The target, an Abi-like protein from Pseudomonadota: MILIFQMMPMNWSDLEKHFSSARLSRYRASCAGDEVKAATAYVNNMLLAEAMMPMLSVLEIALKNGIHRRLSALYHRADWWEAWASDQAFAWQSREVASAKNKLQRRSEAATTDKIVAELAFGFWSSLFNGSFQTVLWKDLRLVFPRCPKHQRKRQTISSALNLIRNLRNRVFHHEQLLWLTPSLLDLHMKGTEVIGWLDPQLVPWLAQYDRLPATWAISQGYGFG

The starting binder, a nanobody: QVQLVESGGGVVQPGRSLRLSCAASGFTGDVYYMGWYRQAPGKQRELVASILVDVGFKNYADSVKGRFTISRDNSKNTMYLQMNSLKPEDTAVYYCATVLKGRGRYKLYWGQGTQVTVSS

In silico complex, binder last:
């Protein structure tokens, strides 16, 4: 298979026309004004975003279904959020559920429990690990991470890890640069993989078969060979 | 501190074999990922073969499957690329890359590269 990228190059002015000087300015600055390197970095950023999707997808879906199972057991009902309807401590969460129901209605979809769970954003799920829920939820929600080592399985540790992943997810979906983060994209990817292992360590080798991030990261970091 | 040194490159005739080595030194963490990459003149660097160390999963570019084998000697911190049935299209500078975990961070390291030339 011939690599198509070499057959159809775009110059910097064409990129600026479609993606704006403002969006491209970080790439140009980080490449010391070298437009060829900056264009390559921009393409590498898109490839990194693509490579992040398997880890982000597995983590989000496994996490929300794990939480759904534990809360269904805790409240003895699949629509456990209804137990929060008149509880001011969960007012924000109740508004997020209402928003999810409205989105389903606007799409002419039935607001089944499964569809509501799927519709709720990552931030809804991560918020359940906030300090305000330590007393009410943590005892049950720690069971979502049965393979997290005991010294790490603390509410604050889990919440911090999920917030890092939420912020990373938002950067990926908003098409932001991933090349020059602190902590690095590689560190954040490995943290996400670690969290997946806390949910179920069998998911890690399974995901590895589809995980192109380490190789894509290596290519993206090798751009400026001296 | 961390250094990766490739060796085993050279000039060979088509159909012959070479074995590349990548020796890692100066690291104190776990090895997560090791890979061989190559870059021919005027082309982008491409993955040739890699291994995710913890799970042992190996990956090969389609163009080298069945001809190249990646392997690792844990006792020597050395990765190998056995290249059989070499073709002129395999001519490139070959680089090893390693992702190491140290002090809670993952860091990518590159070797300096070794030239492989397959002359028809």
């Amino acid at each position: 298979m011939i690599l198509i990228f070499q057959m159809m190059p775009m110059n910097w002015s064409d990129l600026e026309k479609h993606f704006s000087s403002a969006r491209l300015s970080r790439y140009r600055a980080s490449c010391a004004g070298d437009e060829v390197k900056a264009a390559t970095a921009y393409v590498n950023n898109m490839l990194l975003a693509e490579a992040m999707m398997p880890m982000l997808s597995v983590l989000e879906i496994a996490l929300k279904n794990g939480i759904h199972r534990r809360l269904s057991a805790l409240y003895h009902r699949a629509d456990w959020w209804e137990a929060w309807a008149s509880d001011q401590a969960f007012a924000w969460q109740s508004r997020e559920v209402a928003s999810a129901k409205n989105k389903l209605q606007r799409r002419s979809e039935a607001a089944t429990t499964d569809k509501i769970v799927a519709e709720l954003a990552f931030g809804f799920w991560s918020s359940l690990f906030n300090g305000s829920f330590q007393t009410v939820l943590w005892k049950d929600l720690r069971l979502v991470f049965p393979r997290c080592p005991k010294h790490q399985r603390k509410r604050q540790t889990i919440s911090s890890a999920l917030n890092l992943i939420r912020n990373l997810r938002n950067r990926v979906f908003h098409h932001e640069q991933l090349l020059w983060l602190t902590p690095s994209l590689l560190d954040l990817h490995m943290k996400g993989t670690e969290v997946i292992g806390w949910l179920d360590p069998q998911l890690v080798p399974w995901l590895a078969q589809y995980d192109r991030l380490p190789a894509t990261w290596a290519i993206s970091q090798g751009y400026g060979f001296g | 501190q961390v250094q990766l040194v490739e060796s085993g490159g050279g000039v060979v005739q088509p159909g012959r074999s070479l074995r590349l080595s990548c020796a890692a030194s100066g690291f104190t963490g776990d090895v997560y990922y090791m890979g061989w990459y190559r870059q021919a003149p005027g082309k982008q660097r491409e993955l040739v073969a890699s291994i995710l160390v913890d799970v042992g999963f190996k990956n090969y570019a389609d163009s080298v499957k069945g001809r190249f084998t990646i392997s690792r000697d844990n006792s020597k911190n050395t990765m190998y690329l056995q290249m059989n049935s070499l073709k002129p299209e395999d001519t490139a500078v070959y680089y090893c890359a390693t992702v190491l975990k140290g002090r809670g961070r993952y860091k990518l390291y590159w070797g300096q590269g070794t030239q492989v030339t397959v002359s028809s």

The site is a mostly helical stretch of the target between Ser184 and Tyr223, where nonpolar residues lie alongside the acidic Asp187 and Asp211. The nanobody meets it with framework residues and all three binding loops, CDR1 to CDR3. Numbering is sequential along each chain and follows no antibody scheme.

Nothing here has been measured; structures and outcomes alike are predictions. Each mutant is made from, and compared with, the incumbent, meaning the best design so far.

## Tyr32Phe

Problem: The binder's Tyr32, in CDR1, rests against target Met190 and Pro214. In which direction does Tyr32Phe push predicted binding?

Solution: Sharply downward, with no reliable pose. Only a hydroxyl is removed, so that group probably matters, though the contacts do not show why.

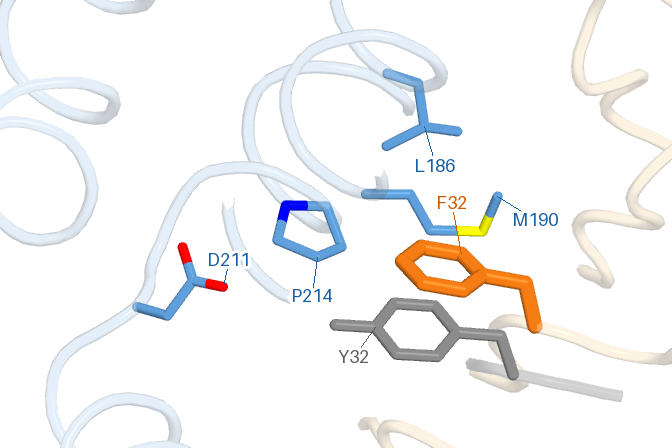
Tyr32Phe, with the old side chain gray, the new one orange, and target Leu186, Met190, Asp211 and Pro214 blue. The close-ups each come from a single predicted structure, whose polar contacts are dashed; the description keeps to bonds found in a majority of the models.

## Val99Asp

Problem: Val99, in CDR3, touches target Leu186. How is modelled binding affected by Val99Asp?

Solution: Very negatively, and the binder's placement becomes uncertain. Burying a charge against leucine is likely costly.

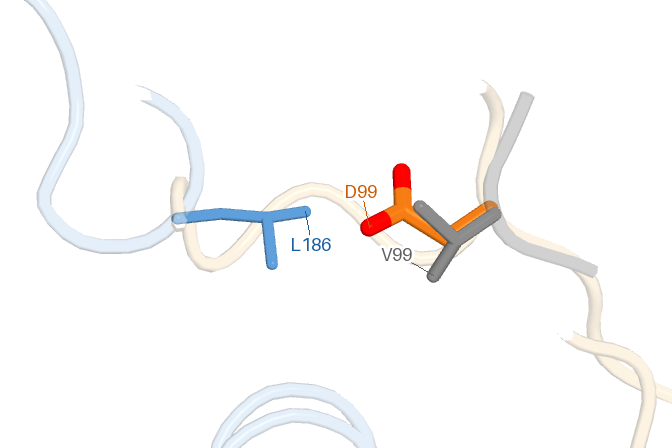
Val99Asp, overlaid on the incumbent's pose beside target Leu186.

## Leu52Tyr

Problem: Leu52, in CDR2, contacts target Ala208 and Pro214. Would Leu52Tyr make the binder better?

Solution: Probably not; predicted binding looks unchanged, and the incumbent stays. Tyrosine keeps both contacts and hydrogen-bonds to target Asp211. That gain may be offset as binder Tyr32 loses target Pro214, Tyr33 loses Ala215, and Tyr37 loses its hydrogen bond to the Ala215 backbone.

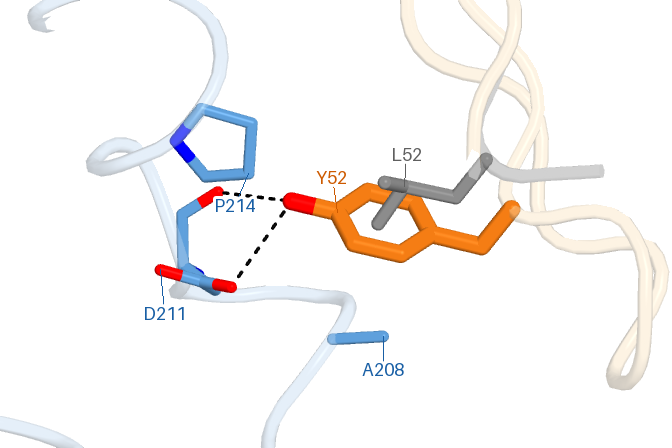
Leu52Tyr with target Ala208, Asp211 and Pro214.

## Leu108Tyr

Problem: Leu108, in CDR3, lies against target Ala218 and Gln221. Would ordering Leu108Tyr give me a better binder?

Solution: No, a much worse one is predicted, without a dependable pose. The ring may be too large for this space.

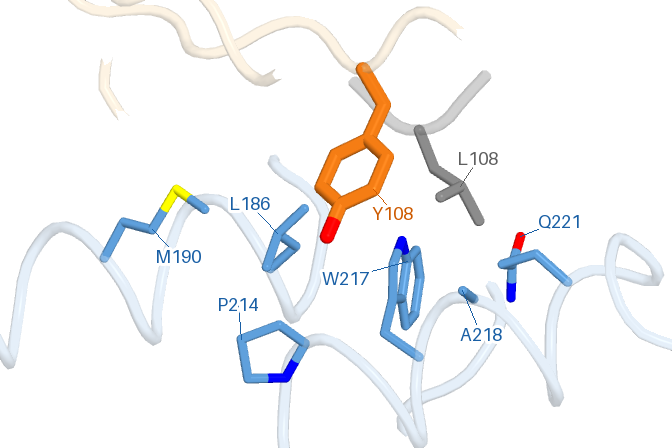
Leu108Tyr amid target residues including Trp217, Ala218 and Gln221.

## Tyr32Leu

Problem: Tyr32Leu replaces the ring touching target Met190 and Pro214. Which way does it push computed binding?

Solution: Steeply downward, and no convincing complex forms. Hydrophobicity alone seems insufficient here.

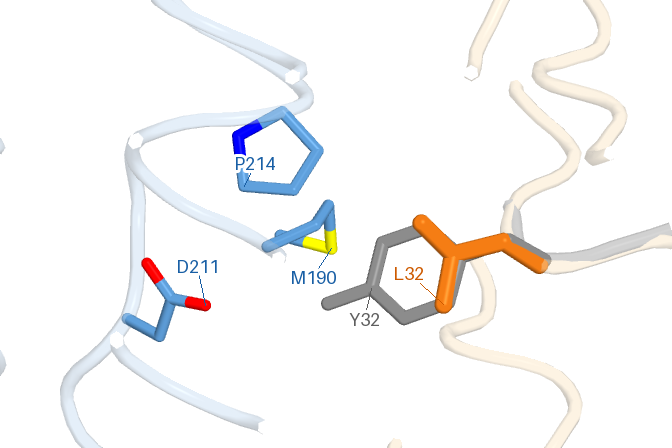
Tyr32Leu with target Met190, Asp211 and Pro214.

## Arg105Asp

Problem: Arg105, in CDR3, forms a salt bridge with target Asp187. How does Arg105Asp affect predicted binding?

Solution: Very negatively, leaving the pose unresolved. Attraction probably turns into repulsion between two acids.

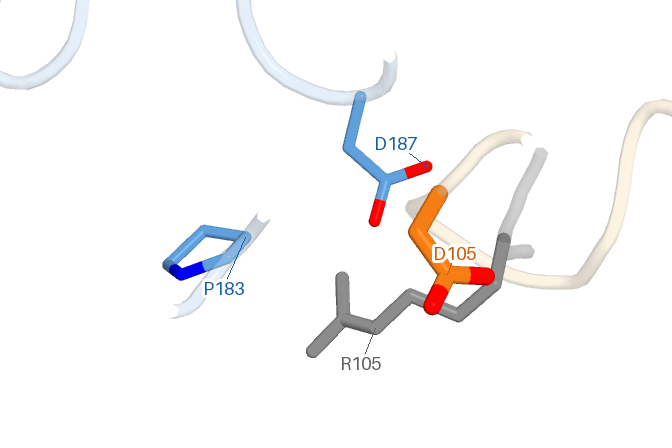
Arg105Asp, overlaid on the incumbent's pose near target Pro183 and Asp187.

## Tyr32Phe + Tyr106Phe

Problem: Binder Tyr32 touches target Met190 and Pro214. Tyr106, in CDR3, covers target Leu186 and Met190, and its backbone hydrogen-bonds to Asp187. Would Tyr32Phe + Tyr106Phe improve the binder?

Solution: Probably not; it looks far worse in prediction, with no trustworthy placement. Tyr32Phe is damaging enough alone, so little can be said of Tyr106Phe.

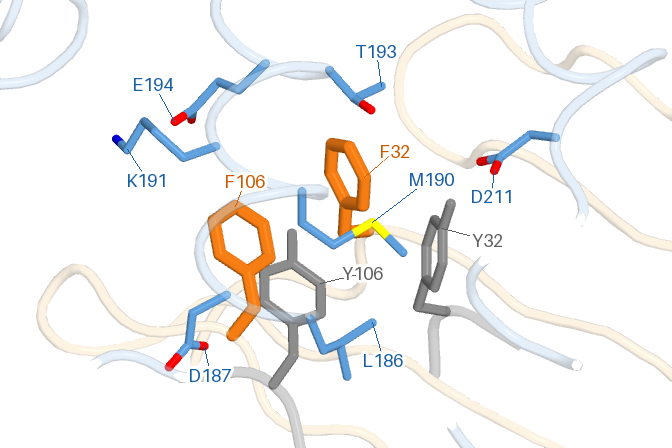
Tyr32Phe + Tyr106Phe near target Leu186, Asp187, Met190 and Asp211.

## Phe57Thr

Problem: Phe57, in CDR2, leans on target Gln209. Would ordering Phe57Thr get me a better binder?

Solution: No, an equivalent one is expected, so phenylalanine stays. Threonine only grazes Gln209, suggesting that the ring adds little overall.

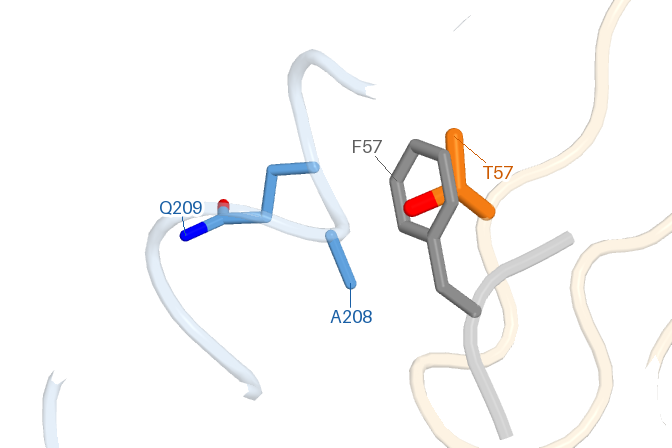
Phe57Thr beside target Ala208 and Gln209.

## Leu52Phe + Tyr106Ser

Problem: Binder Leu52 meets target Ala208 and Pro214, while binder Tyr106 meets Leu186, Asp187 and Met190. In which direction does Leu52Phe + Tyr106Ser move modelled binding?

Solution: Upward, making this the incumbent. Phe52 keeps its partners and adds target Asp211. Ser106 gives up the ring's packing but supplements the backbone hydrogen bond to Asp187 with one from its side chain. Binder Tyr32, Tyr33 and Tyr37 lose the same contacts as with Leu52Tyr. Broader packing, the added bond or both could be responsible.

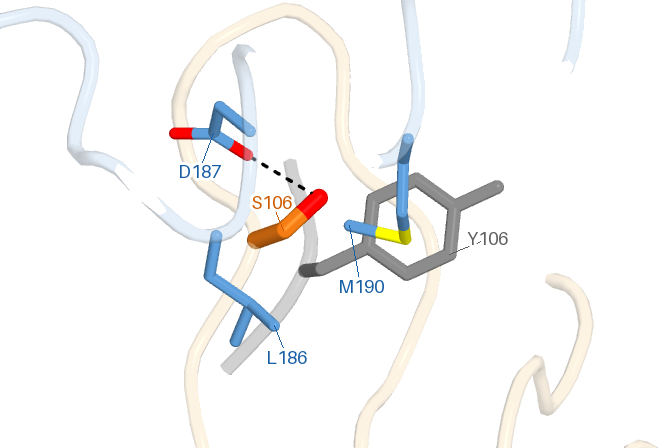
Tyr106Ser with target Leu186, Asp187 and Met190.

## Tyr32Ala + Arg105Thr

Problem: Binder Tyr32 now rests on target Met190, and Arg105 hardly reaches target Asp187. How is predicted binding affected by Tyr32Ala + Arg105Thr?

Solution: Very negatively, with no credible pose. The earlier position 32 mutants make the missing tyrosine a suspect, but this pair cannot separate the effects.

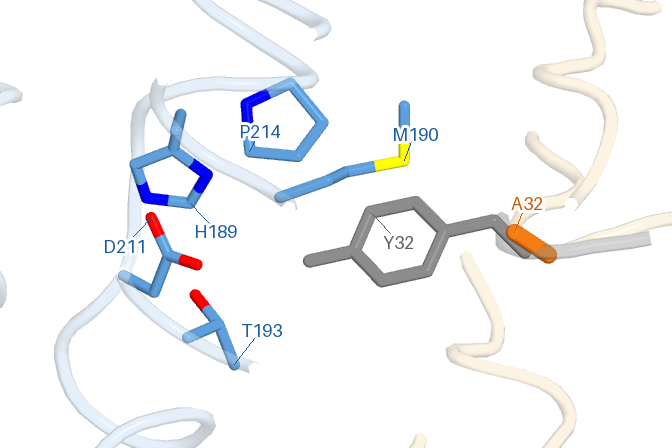
Tyr32Ala, overlaid on the incumbent's pose near target His189, Met190 and Asp211.

## Tyr33Leu

Problem: Tyr33, in CDR1, sits against target Pro214. Would Tyr33Leu make the binder better?

Solution: Probably not; computed binding looks far worse, and the docking is uncertain. Leucine's branched, nonpolar end may fit poorly here.

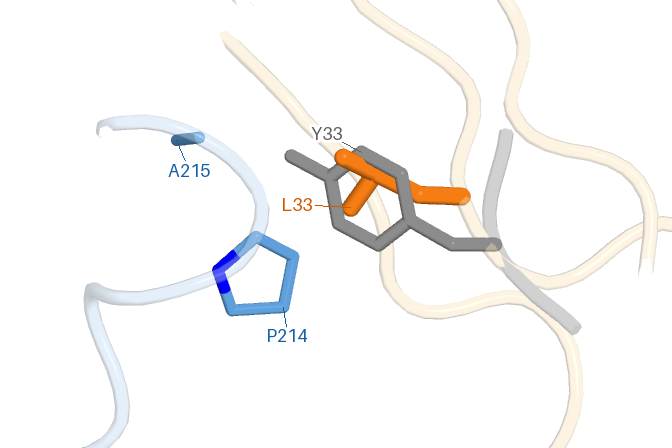
Tyr33Leu beside target Pro214 and Ala215.

## Tyr32Glu

Problem: Tyr32Glu replaces the ring on target Met190 with an acid. Would ordering it give me a better binder than I have now?

Solution: No, a far worse one is predicted, with no settled pose. A carboxylate probably suits neither nonpolar Met190 nor the target's nearby Asp211.

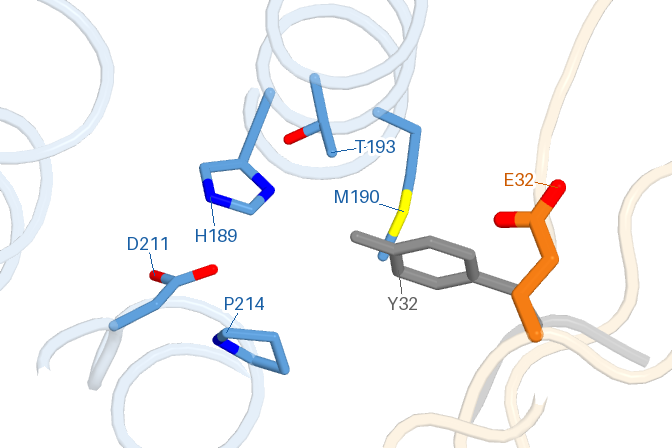
Tyr32Glu near target His189, Met190 and Asp211.

## Phe57Val

Problem: The incumbent's Phe57 touches target Ala208 and Gln209. Which way does Phe57Val push predicted binding?

Solution: Strongly upward, and this mutant becomes the incumbent. Valine keeps both contacts and adds target Pro205, perhaps because a compact nonpolar group nestles closer to the helix. Similarly shaped threonine brings no gain, but it is polar and is tested in an earlier design.

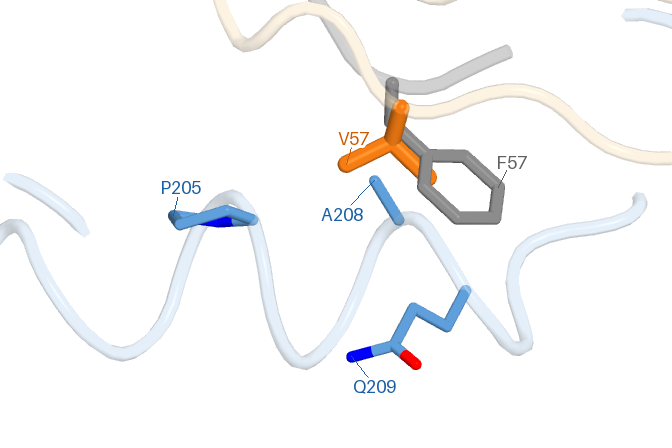
Phe57Val with target Pro205, Ala208 and Gln209.

## Val57Leu

Problem: Binder Val57 contacts target Pro205, Ala208 and Gln209. How does Val57Leu affect modelled binding?

Solution: Very negatively. Like phenylalanine, leucine reaches Ala208 and Gln209 but misses Pro205, suggesting that a hydrophobic side chain here should also be short.

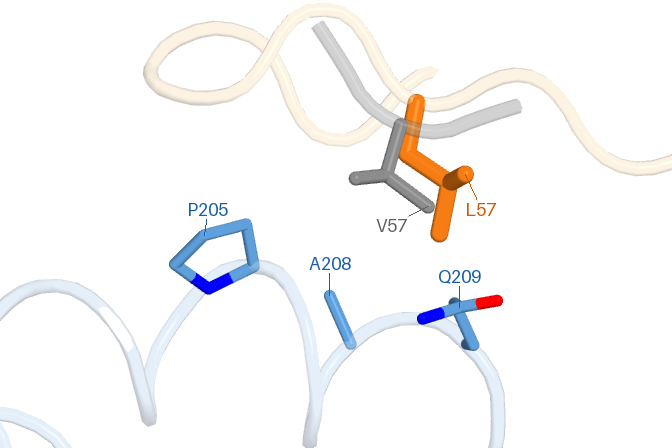
Val57Leu with target Pro205, Ala208 and Gln209.

## Tyr32Arg

Problem: Binder Tyr32 still lies on target Met190. Would Tyr32Arg improve the binder?

Solution: Probably not; the prediction looks much worse. Arginine keeps Met190, but the binder shifts. Its Tyr33 and Phe52 gain Met190, Phe52 also gains target Thr193, and framework Tyr37 leaves target Ala215, Ala218 and Ile219. The lost framework packing likely outweighs the gains.

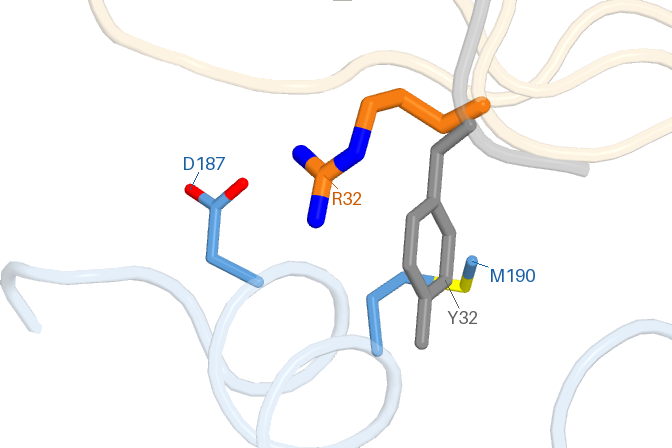
Tyr32Arg near target Asp187 and Met190, with the incumbent overlaid on the mutant's pose.

## Asn59Met + Ser106Asn

Problem: Asn59, in CDR2, hydrogen-bonds to the backbone of target Ala208, and binder Ser106 bonds to Asp187. Would ordering Asn59Met + Ser106Asn give me a better binder?

Solution: No, an equivalent one is predicted, and neither mutation is kept. Met59 trades the hydrogen bond for contact with target Arg212. Asn106 retains the Asp187 bonds and touches target Met190, which binder Lys101 lets go. These exchanges may cancel out.

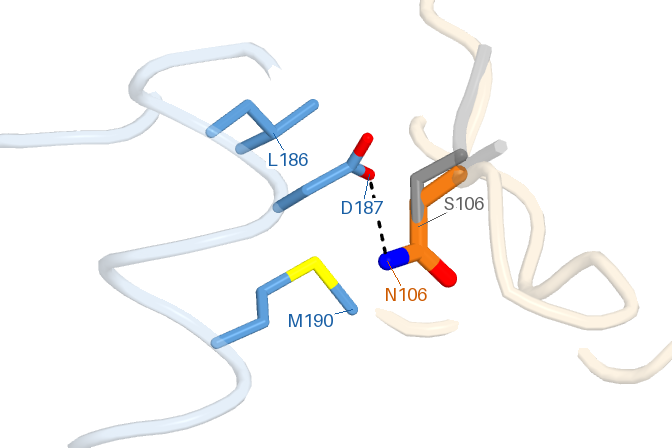
Ser106Asn with target Leu186, Asp187 and Met190.

## Tyr33Asn

Problem: Binder Tyr33 touches target Pro214. In which direction does Tyr33Asn push computed binding?

Solution: Upward, so the mutation is kept. Asn33 still meets Pro214, and binder Ser106 gains target Leu186. Since similarly sized leucine fares badly, polarity or shape may matter, though the contacts do not settle this.

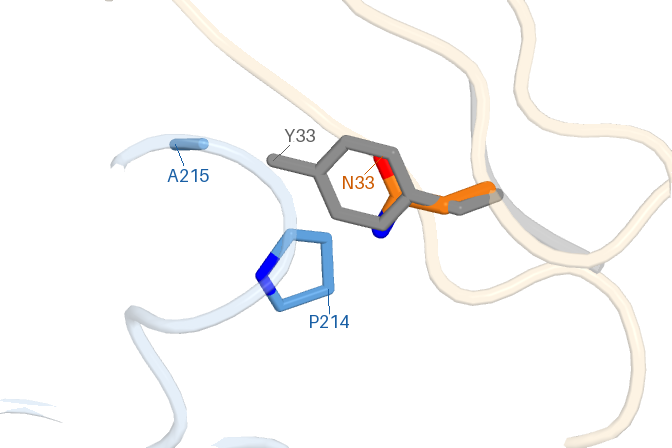
Tyr33Asn beside target Pro214 and Ala215.

## What the target wants

The best design carries Tyr33Asn + Leu52Phe + Phe57Val + Tyr106Ser and is predicted to bind far better than the start, with a confidently modelled interface.

Its sequence: QVQLVESGGGVVQPGRSLRLSCAASGFTGDVYNMGWYRQAPGKQRELVASIFVDVGVKNYADSVKGRFTISRDNSKNTMYLQMNSLKPEDTAVYYCATVLKGRGRSKLYWGQGTQVTVSS

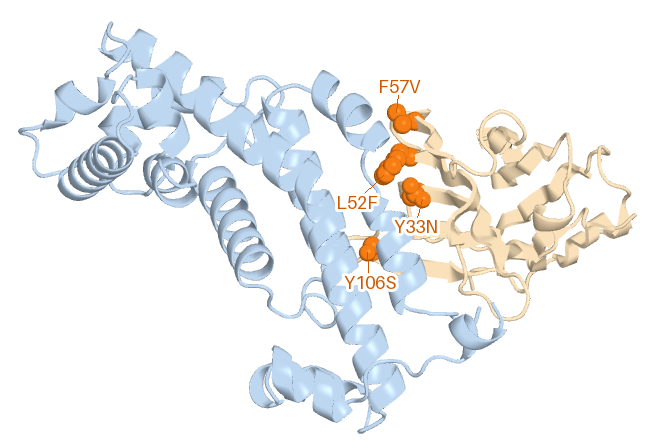
The final complex, with the target pale blue, the binder pale orange and the mutated side chains as orange spheres.

The predictions favor closely fitted nonpolar packing supported by hydrogen bonds. In CDR1, that means Tyr32 on target Met190 and small, polar Asn33 on Pro214. In CDR2, it means compact Val57 against target Pro205, Ala208 and Gln209. Aromatic Phe52 and the Asp187-bonding Ser106 are favored as a pair. In CDR3, aliphatic Val99 and Leu108 cover target Leu186 and Ala218, while framework Tyr37, Leu47 and Trp110, none varied here, cover the patch formed by Ala215, Ala218 and Ile219.

The predictions argue against replacing the binder's Tyr32, even with phenylalanine, and against acids at 99 or 105, leucine at 33 or 57, and a bulky tyrosine at 108.